Target, a cupin from Gammaproteobacteria: MSKITVPSVTSDGNNPSYFSEKVIELEGTPERMLSAQQQAENFRLRTSEPGYFSDWHTAGDPTLLVVLSGVVEIELRDSSKKVFSKGHMFVAEDYMDEETVTDEQHGHRARVLGFEPLHVLHLKLSVRT

Starting binder, a 122-residue nanobody: QVQLQESGGGSVQPGGSLTLSCAASGYDFEDTLMGWFRQAPGKENEGVAAILGKDGYPTYADSVKGRFTISRDNAKDTVYLRMNSLKPEDTAIYYCASIPFRRSGEPNPTYWGQGTQVTVSS

In silico complex, binder last:
Amino acid sequence: MSKITVPSVTSDGNNPSYFSEKVIELEGTPERMLSAQQQAENFRLRTSEPGYFSDWHTAGDPTLLVVLSGVVEIELRDSSKKVFSKGHMFVAEDYMDEETVTDEQHGHRARVLGFEPLHVLHLKLSVRT
Amino acid sequence: QVQLQESGGGSVQPGGSLTLSCAASGYDFEDTLMGWFRQAPGKENEGVAAILGKDGYPTYADSVKGRFTISRDNAKDTVYLRMNSLKPEDTAIYYCASIPFRRSGEPNPTYWGQGTQVTVSS
């Protein structure tokens, strides 16, 4: 049995955003290992210039992000950080409960590193109800 | 105000090494993307290497990867570019650059040093 581990930014709605992992199991033969099919809503392509900064926010709807080129840093409220570059992917799925006052404990912020523009595929996995 | 001062340029033979320095002042050094651009005669300005803040992740142009190393010393507010295995194609004026992080819709100025010449020739 094979697996792929995908980093994630998640939360439980009341508590701060944190880094975690999604484990995707693969099945099949060594020549052709596949995950179970995954549903998705839609996708977007995004380009961001060097120096771009997206201040504290949550993902809202769960989204798979695949870095096609460039480098992005994701930072959490506890100052922990992860860097994603070409060929990396992560899921952003943190959210804030409607009753929670914003921002001191929730969300992540993103910064484009380096002098290469960031190109990312945004694959919306679901719509949060 | 923001000031960037390069030093360490010069002439070397192919295969040689140089280290450039960029001393920064006039702003919060830890919150900026710092790095190097270069411009060869008759060519466009090219990003060479960049590093974010205190313990930042370095990035490199493909043409210098494995040969150049960017680093910074936050106690001295200084960014370094160690250039090994230099080639004639690396001949250029090297500029230190600083890009403060900006939110969408804000002005996005890049601050530049005056440049230092690097010449690689037999």
């Amino acid at each position: 049995m094979s697996k792929i581990t995908v980093p994630s930014v998640t939360s439980d709605g009341n508590n701060p955003s944190y880094f975690s992992e999604k484990v995707i199991e693969l099945e099949g033969t060594p020549e052709r290992m596949l995950s179970a099919q995954q549903q998705a809503e839609n996708f977007r392509l995004r380009t961001s210039e060097p120096g771009y900064f997206s201040d504290w926010h949550t993902a809202g709807d769960p989204t798979l992000l695949v870095v096609l080129s460039g480098v992005v840093e994701i930072e959490l409220r506890d100052s922990s950080k992860k860097v994603f570059s070409k060929g990396h992917m992560f899921v952003a799925e943190d959210y804030m409960d409607e009753e929670t006052v914003t921002d001191e404990q929730h969300g992540h912020r993103a910064r484009v590193l380096g002098f290469e523009p960031l190109h990312v595929l945004h694959l919306k996995l679901s719509v949060r109800t | 105000q923001v000031q960037l001062q390069e030093s360490g340029g010069g002439s070397v033979q192919p295969g040689g090494s140089l280290t450039l320095s960029c001393a920064a002042s006039g702003y919060d050094f830890e919150d900026t993307l710092m790095g190097w651009f270069r411009q060869a005669p008759g060519k466009e300005n090219e990003g060479v290497a960049a590093i974010l803040g205190k313990d930042g992740y370095p990035t490199y142009a493909d043409s210098v990867k494995g040969r150049f190393t960017i680093s910074r010393d936050n106690a001295k507010d200084t960014v370094y570019l160690r250039m090994n295995s230099l080639k004639p194609e690396d001949t250029a004026i090297y500029y230190c650059a600083s890009i403060p992080f900006r939110r969408s819709g804000e002005p996005n100025p890049t601050y530049w040093g005056q440049g230092t010449q690097v010449t690689v020739s037999s």

The site on the target comprises the stretch from Glu49 to Asp55, the stretch from Arg111 to Phe115, and the strand residues Val71, Glu73 and Val83. Each chain is numbered sequentially, with no antibody scheme for the nanobody. All structures and binding outcomes here are computed, not measured. Each step alters the incumbent, the best design so far, and changed residues always belong to the binder.

Step 1 puts asparagine in place of Asp31 in CDR1 and arginine in place of Asn108 in CDR3. The starting design has no reliable pose, so neither old residue has assignable contacts. The prediction is a gain in affinity, and the variant becomes the incumbent. Neither new residue touches the target consistently, so their contacts do not explain the gain, and neither change can take the credit alone.

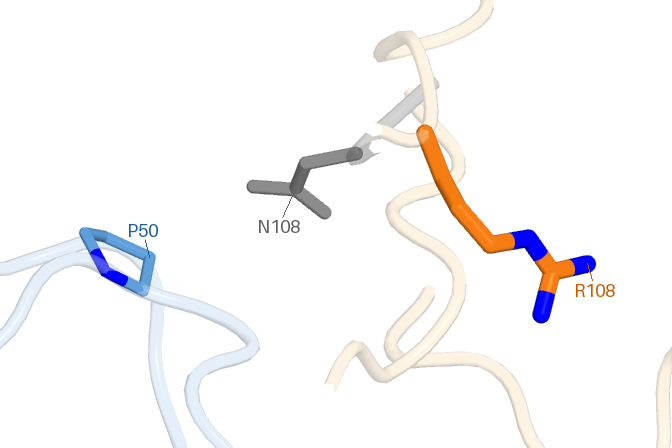
Arginine in place of Asn108 near target Pro50, with the old side chain in gray, the new one in orange and the target in blue. Only one of the repeated predictions is pictured each time, with dashes for its possible hydrogen bonds; a bond that most other predictions lack is treated as absent in the text.

Step 2 puts tyrosine in place of Arg102 in CDR3, which forms a salt bridge with target Glu49 and main-chain hydrogen bonds with Gly51 and Phe53. Predicted binding parallels that of the incumbent, which stays. Tyrosine keeps the main-chain bonds and packs against target Gly51 and Tyr52, perhaps offsetting the lost salt bridge.

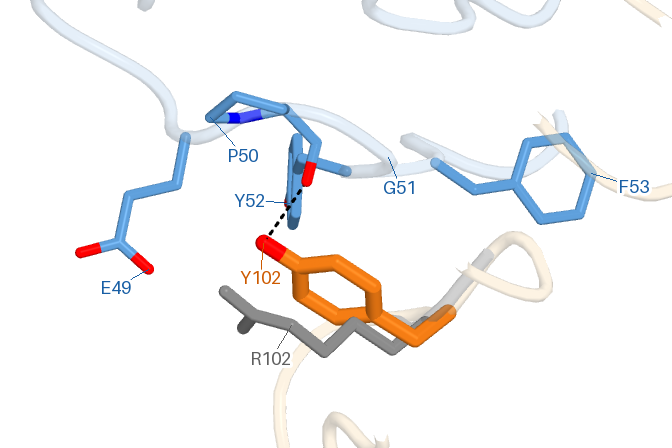
Tyrosine in place of Arg102, with target residues Glu49 through Phe53.

Step 3 puts isoleucine in place of Leu33 in CDR1, which lies against target Leu113, Gly114 and Phe115. In silico this looks like an upgrade, and it is carried forward. Ile33 touches only Leu113. Binder Arg102 gains a hydrogen bond to the backbone of target Pro50, while binder Ile99 and Phe101 lose contact with target Phe115 and Phe53, respectively. The branched side chain may let the loops settle more favorably despite the reduced packing.

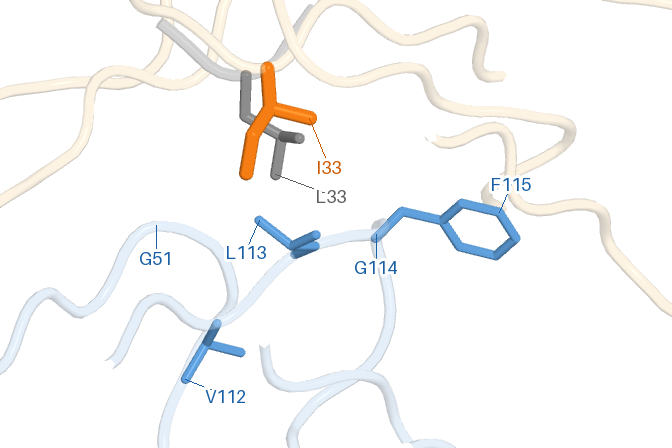
Isoleucine in place of Leu33, with target Gly51 and Val112 through Phe115.

Step 4 puts proline in place of Leu52 in CDR2, which rests on target Leu113. The variant is expected to bind far less avidly than the incumbent and is dropped. No reliable pose emerges. Proline shortens the hydrophobic side chain and constrains the backbone, and either effect could unsettle CDR2.

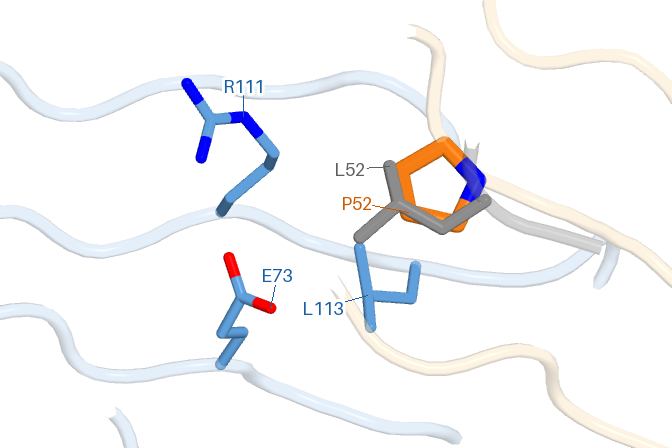
Proline in place of Leu52, with target Glu73, Arg111 and Leu113.

Step 5 puts tyrosine in place of Arg103 in CDR3, which packs against target Phe53 and forms a salt bridge with target Asp55. The prediction is a large loss of affinity, so arginine stays. The variant cannot be placed with confidence. An aromatic ring could in principle pack on Phe53, but it offers the aspartate no positive charge.

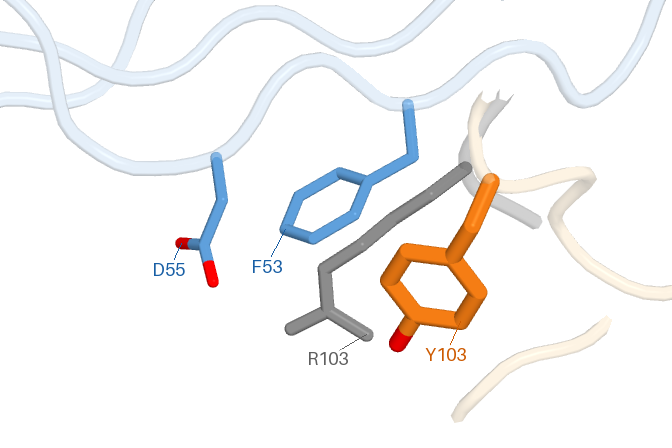
Tyrosine in place of Arg103, with target Phe53 and Asp55.

Step 6 puts methionine in place of the same Arg103 and threonine in place of Ser104, which grazes target Tyr52. Modelled binding falls far short of the incumbent's, and both changes are discarded. Again the pose is uncertain. Methionine resembles the aliphatic stem of arginine without its charge, so steps 5 and 6 together suggest that the salt bridge matters, although threonine may share the blame.

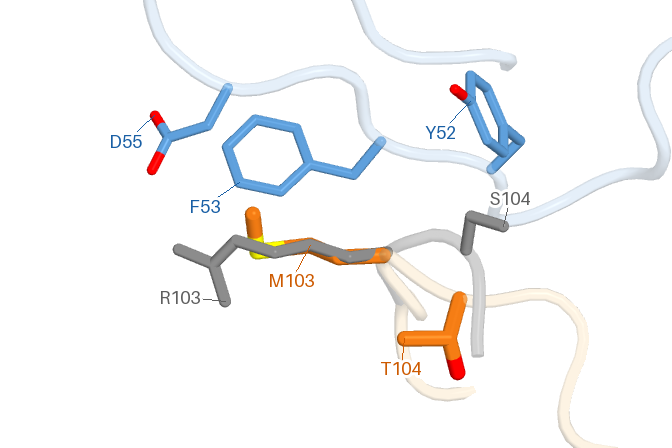
Methionine in place of Arg103 and threonine in place of Ser104, with target Tyr52, Phe53 and Asp55.

Step 7 puts serine in place of Ile99 and tryptophan in place of Arg102, both in CDR3. Ile99 packs on target Pro50, and Arg102 hydrogen-bonds to the backbone of Pro50, Gly51 and Phe53. Computationally the pair is a severe downgrade and is not kept. No dependable pose remains. Serine may give up needed hydrophobic contact, or tryptophan may be too bulky; the two effects cannot be separated.

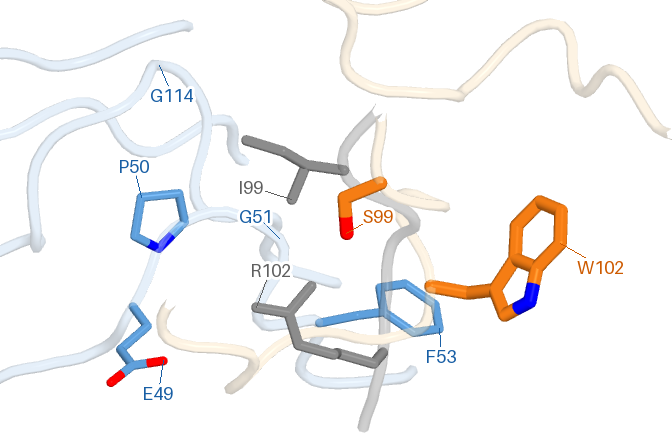
Serine in place of Ile99 and tryptophan in place of Arg102, overlaid on the incumbent's pose, with target Glu49, Pro50, Gly51, Phe53 and Gly114.

Step 8 puts threonine in place of Gly53 in CDR2, which has no consistent contact with the target. The variant is predicted to bind more avidly and becomes the incumbent. Thr53 makes no lasting contact either, but binder Thr59 now packs on target Phe115, while binder Tyr57 leaves target Val71. The benefit is probably indirect, as replacing a flexible glycine can stiffen or reshape a loop.

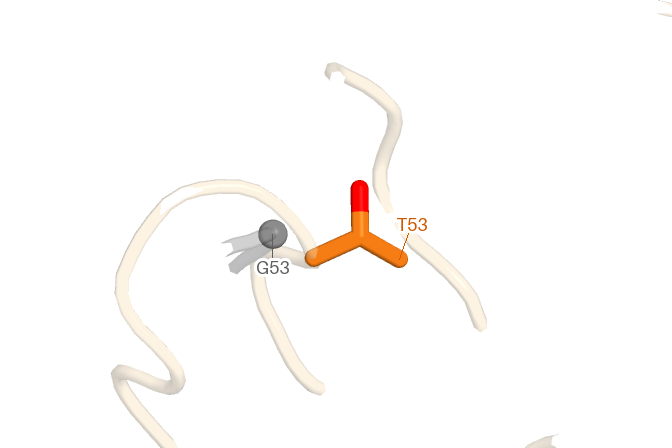
Threonine in place of binder Gly53, with no target residue close enough to be drawn.

Step 9 again puts tyrosine in place of Arg102, which here packs on target Gly51 besides making its three backbone pairings. Predicted affinity is at parity, and the incumbent stands. Tyrosine loses the bond to target Pro50, keeps those to Gly51 and Phe53, and packs on Gly51 and Tyr52, while binder Arg108 comes to rest against target Glu49. The exchange appears even, plausibly because the main-chain bonds survive with either side chain.

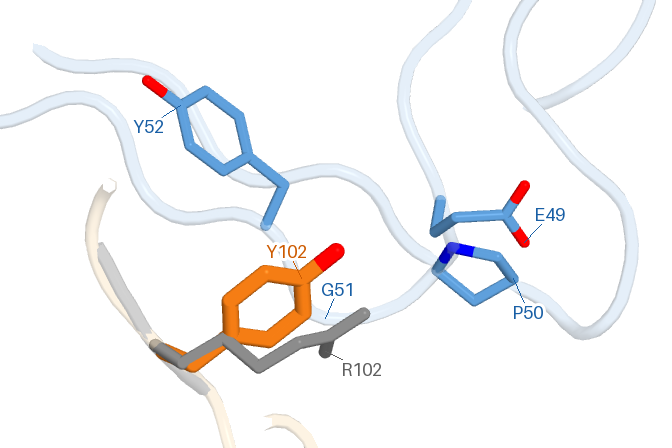
Tyrosine in place of Arg102, with target Glu49 through Tyr52.

Step 10 puts threonine in place of Ile33, which touches target Leu113, and leucine in place of Tyr57 in CDR2, which touches target Val83. The variant's computed binding greatly underperforms the incumbent's, and it is set aside. Its pose is unresolved. Threonine brings a hydroxyl to a hydrophobic contact and leucine lacks the reach of tyrosine, so either could be responsible.

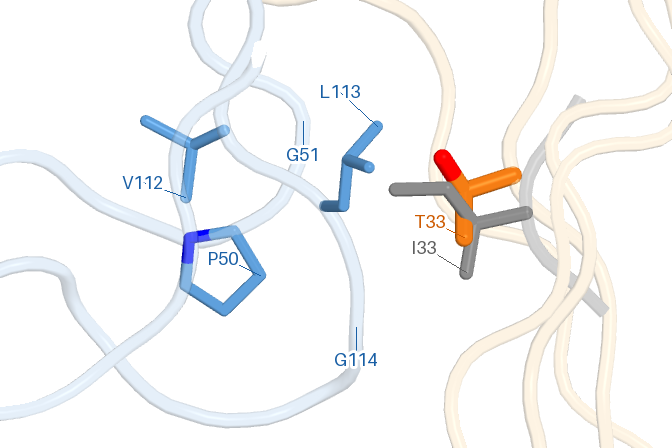
Threonine in place of Ile33, with target Pro50, Gly51 and Val112 through Gly114.

Step 11 puts threonine in place of Ala50 and arginine in place of Asp55, both in CDR2. Ala50 packs on target Gly114 and Phe115, and binder Asp55 forms a salt bridge with target Lys81 while lying near the like-charged Glu73. In silico this is a wash, and neither change is kept. Thr50 retains the alanine's contacts, and binder Ala61 takes over from Thr59 on Phe115. Arg55 pairs with Glu73 but packs against the like-charged Lys81, seemingly trading one electrostatic compromise for another.

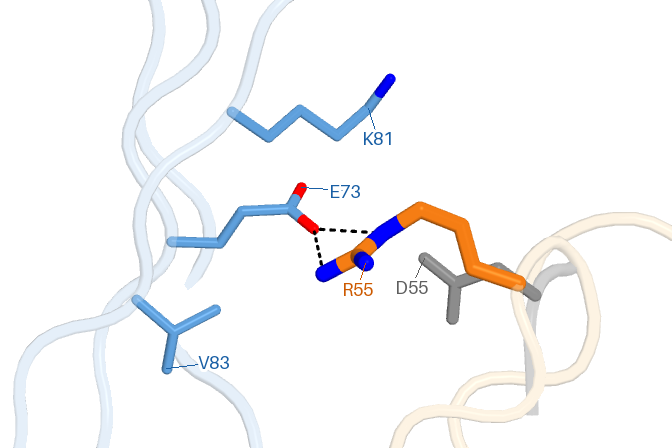
Arginine in place of binder Asp55, with target Glu73, Lys81 and Val83.

Step 12 puts proline in place of Leu52 once more, with the leucine still resting on target Leu113. The variant is expected to bind less avidly than the incumbent, so leucine stays. This time a pose is obtained, in which proline only brushes target Arg111 and Leu113. Binder Thr59 leaves target Phe115, Arg102 stops packing on target Gly51, and binder Asp55 moves away from Glu73. As in step 4, proline seems a poor substitute for leucine's hydrophobic bulk.

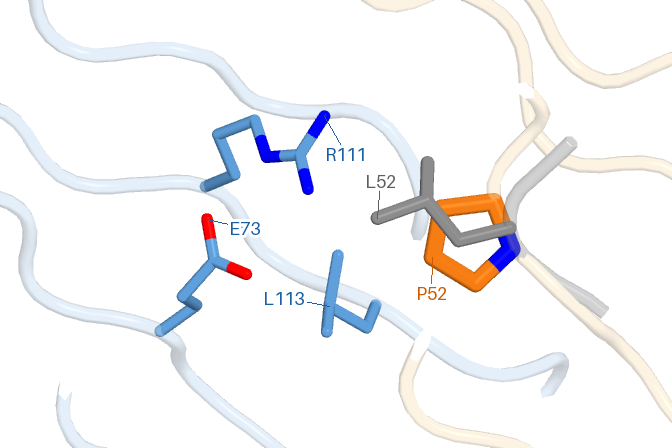
Proline in place of Leu52, with target Glu73, Arg111 and Leu113.

Step 13 puts tyrosine in place of Phe101 in CDR3, whose ring lies against target Gly51, Arg111 and Leu113. The model predicts a large drop in affinity, and phenylalanine is retained. Tyr101 loses Leu113 but adds packing on target Phe53 and Val112 and a hydrogen bond to the Val112 backbone. Binder Ile33 gains target Gly114 and Phe115, and Ile99 replaces Thr59 on Phe115. These added contacts do not explain the result; burying the hydroxyl, or shifting the ring off Leu113, may cost more than they return.

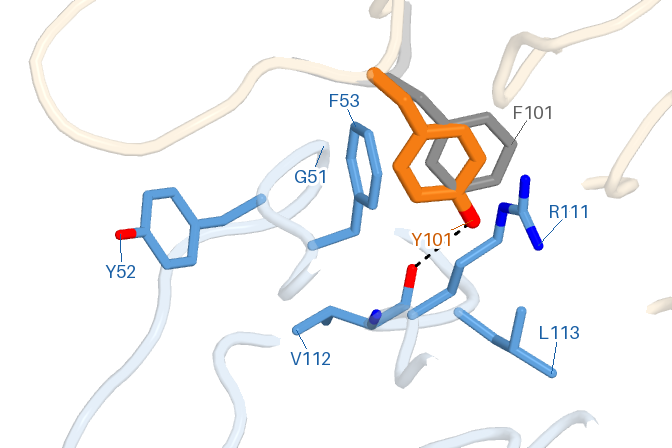
Tyrosine in place of Phe101, with target Gly51 through Phe53 and Arg111 through Leu113.

Step 14 puts serine in place of binder Asp55, still near target Glu73 and Lys81, and tyrosine in place of Arg102, still bonded to the target backbone at Pro50, Gly51 and Phe53. Predicted binding outperforms the incumbent's, and both changes are carried forward. Ser55 makes no lasting contact, and Tyr102 sits as in step 9. Binder Arg108 packs against target Glu49 and forms a salt bridge with it, Tyr57 regains target Val71, and Ala50 loses target Phe115. Because Tyr102 alone is neutral on this same incumbent, the gain probably comes from Ser55 or from the combination. Removing the repulsion with Glu73 may be worth the lost bridge to Lys81.

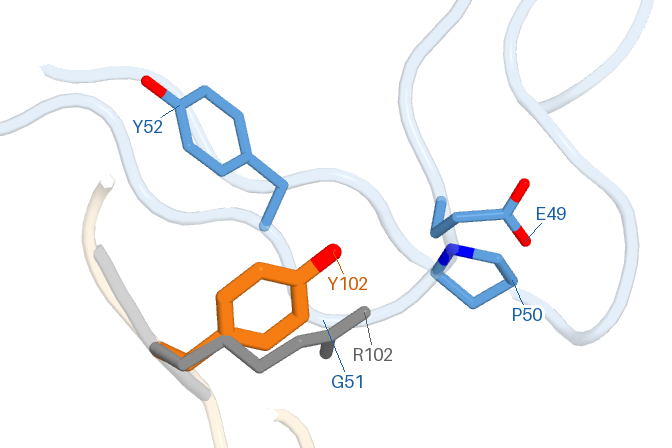
Tyrosine in place of Arg102, with target Glu49 through Tyr52.

Step 15 puts tyrosine in place of Phe29 and serine in place of Glu30, two CDR1 residues without sustained target contact. In silico the pair looks about even with the incumbent, which stays. The new residues are equally uninvolved, consistent with positions outside the interface.

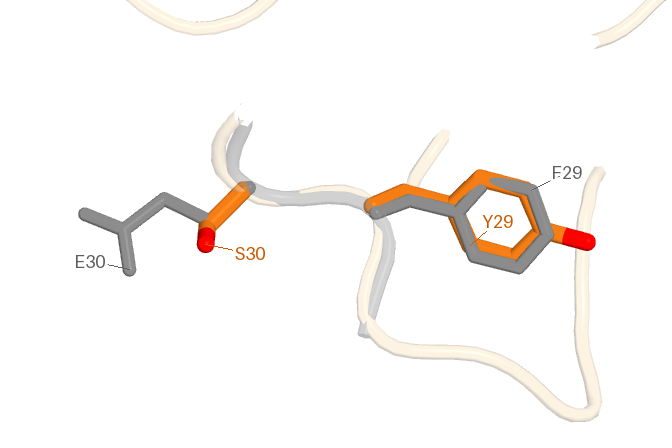
Tyrosine in place of Phe29 and serine in place of Glu30, with no target residue close enough to be drawn.

The best design overall is that of step 14, carrying Asn31, Ile33, Thr53, Ser55, Tyr102 and Arg108. It has a confidently modelled interface and is predicted to bind far better than the start.

Its sequence: QVQLQESGGGSVQPGGSLTLSCAASGYDFENTIMGWFRQAPGKENEGVAAILTKSGYPTYADSVKGRFTISRDNAKDTVYLRMNSLKPEDTAIYYCASIPFYRSGEPRPTYWGQGTQVTVSS

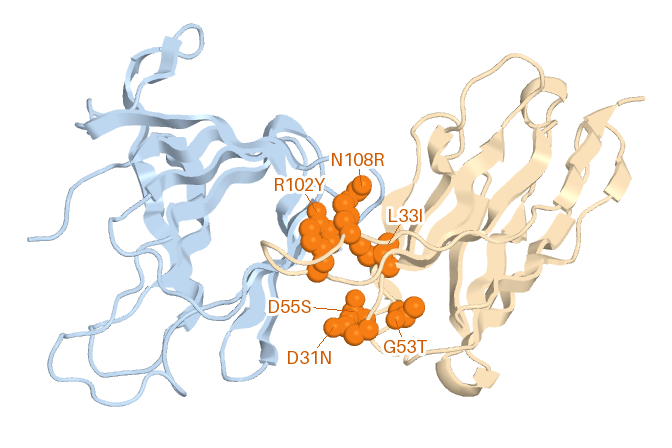
The final complex, with the target in pale blue, the binder in pale orange and the side chains that differ from the start as orange spheres.

The predictions favor a binder that covers target Leu113 with hydrophobic side chains: isoleucine at 33, leucine at 52 and phenylalanine at 101. Binder Ala50, Thr59 and framework Phe37 extend this surface over target Gly114 and Phe115, and Tyr57 covers Val71 and Val83. Along the other stretch, Ile99 rests on target Pro50, and position 102, as tyrosine or arginine, pairs its main chain with target Gly51 and Phe53. Arginine is favored at 103, facing target Asp55, and Arg108 supplies a partner for Glu49. In CDR2, threonine is preferred to glycine at 53, and a small neutral residue appears to suit position 55, near the opposite charges of Glu73 and Lys81.

The predictions disfavor proline at binder position 52, a ring hydroxyl at 101 and loss of the positive charge at 103. The pairs Ser99 with Trp102 and Thr33 with Leu57 are also best avoided, although their members are not tested singly.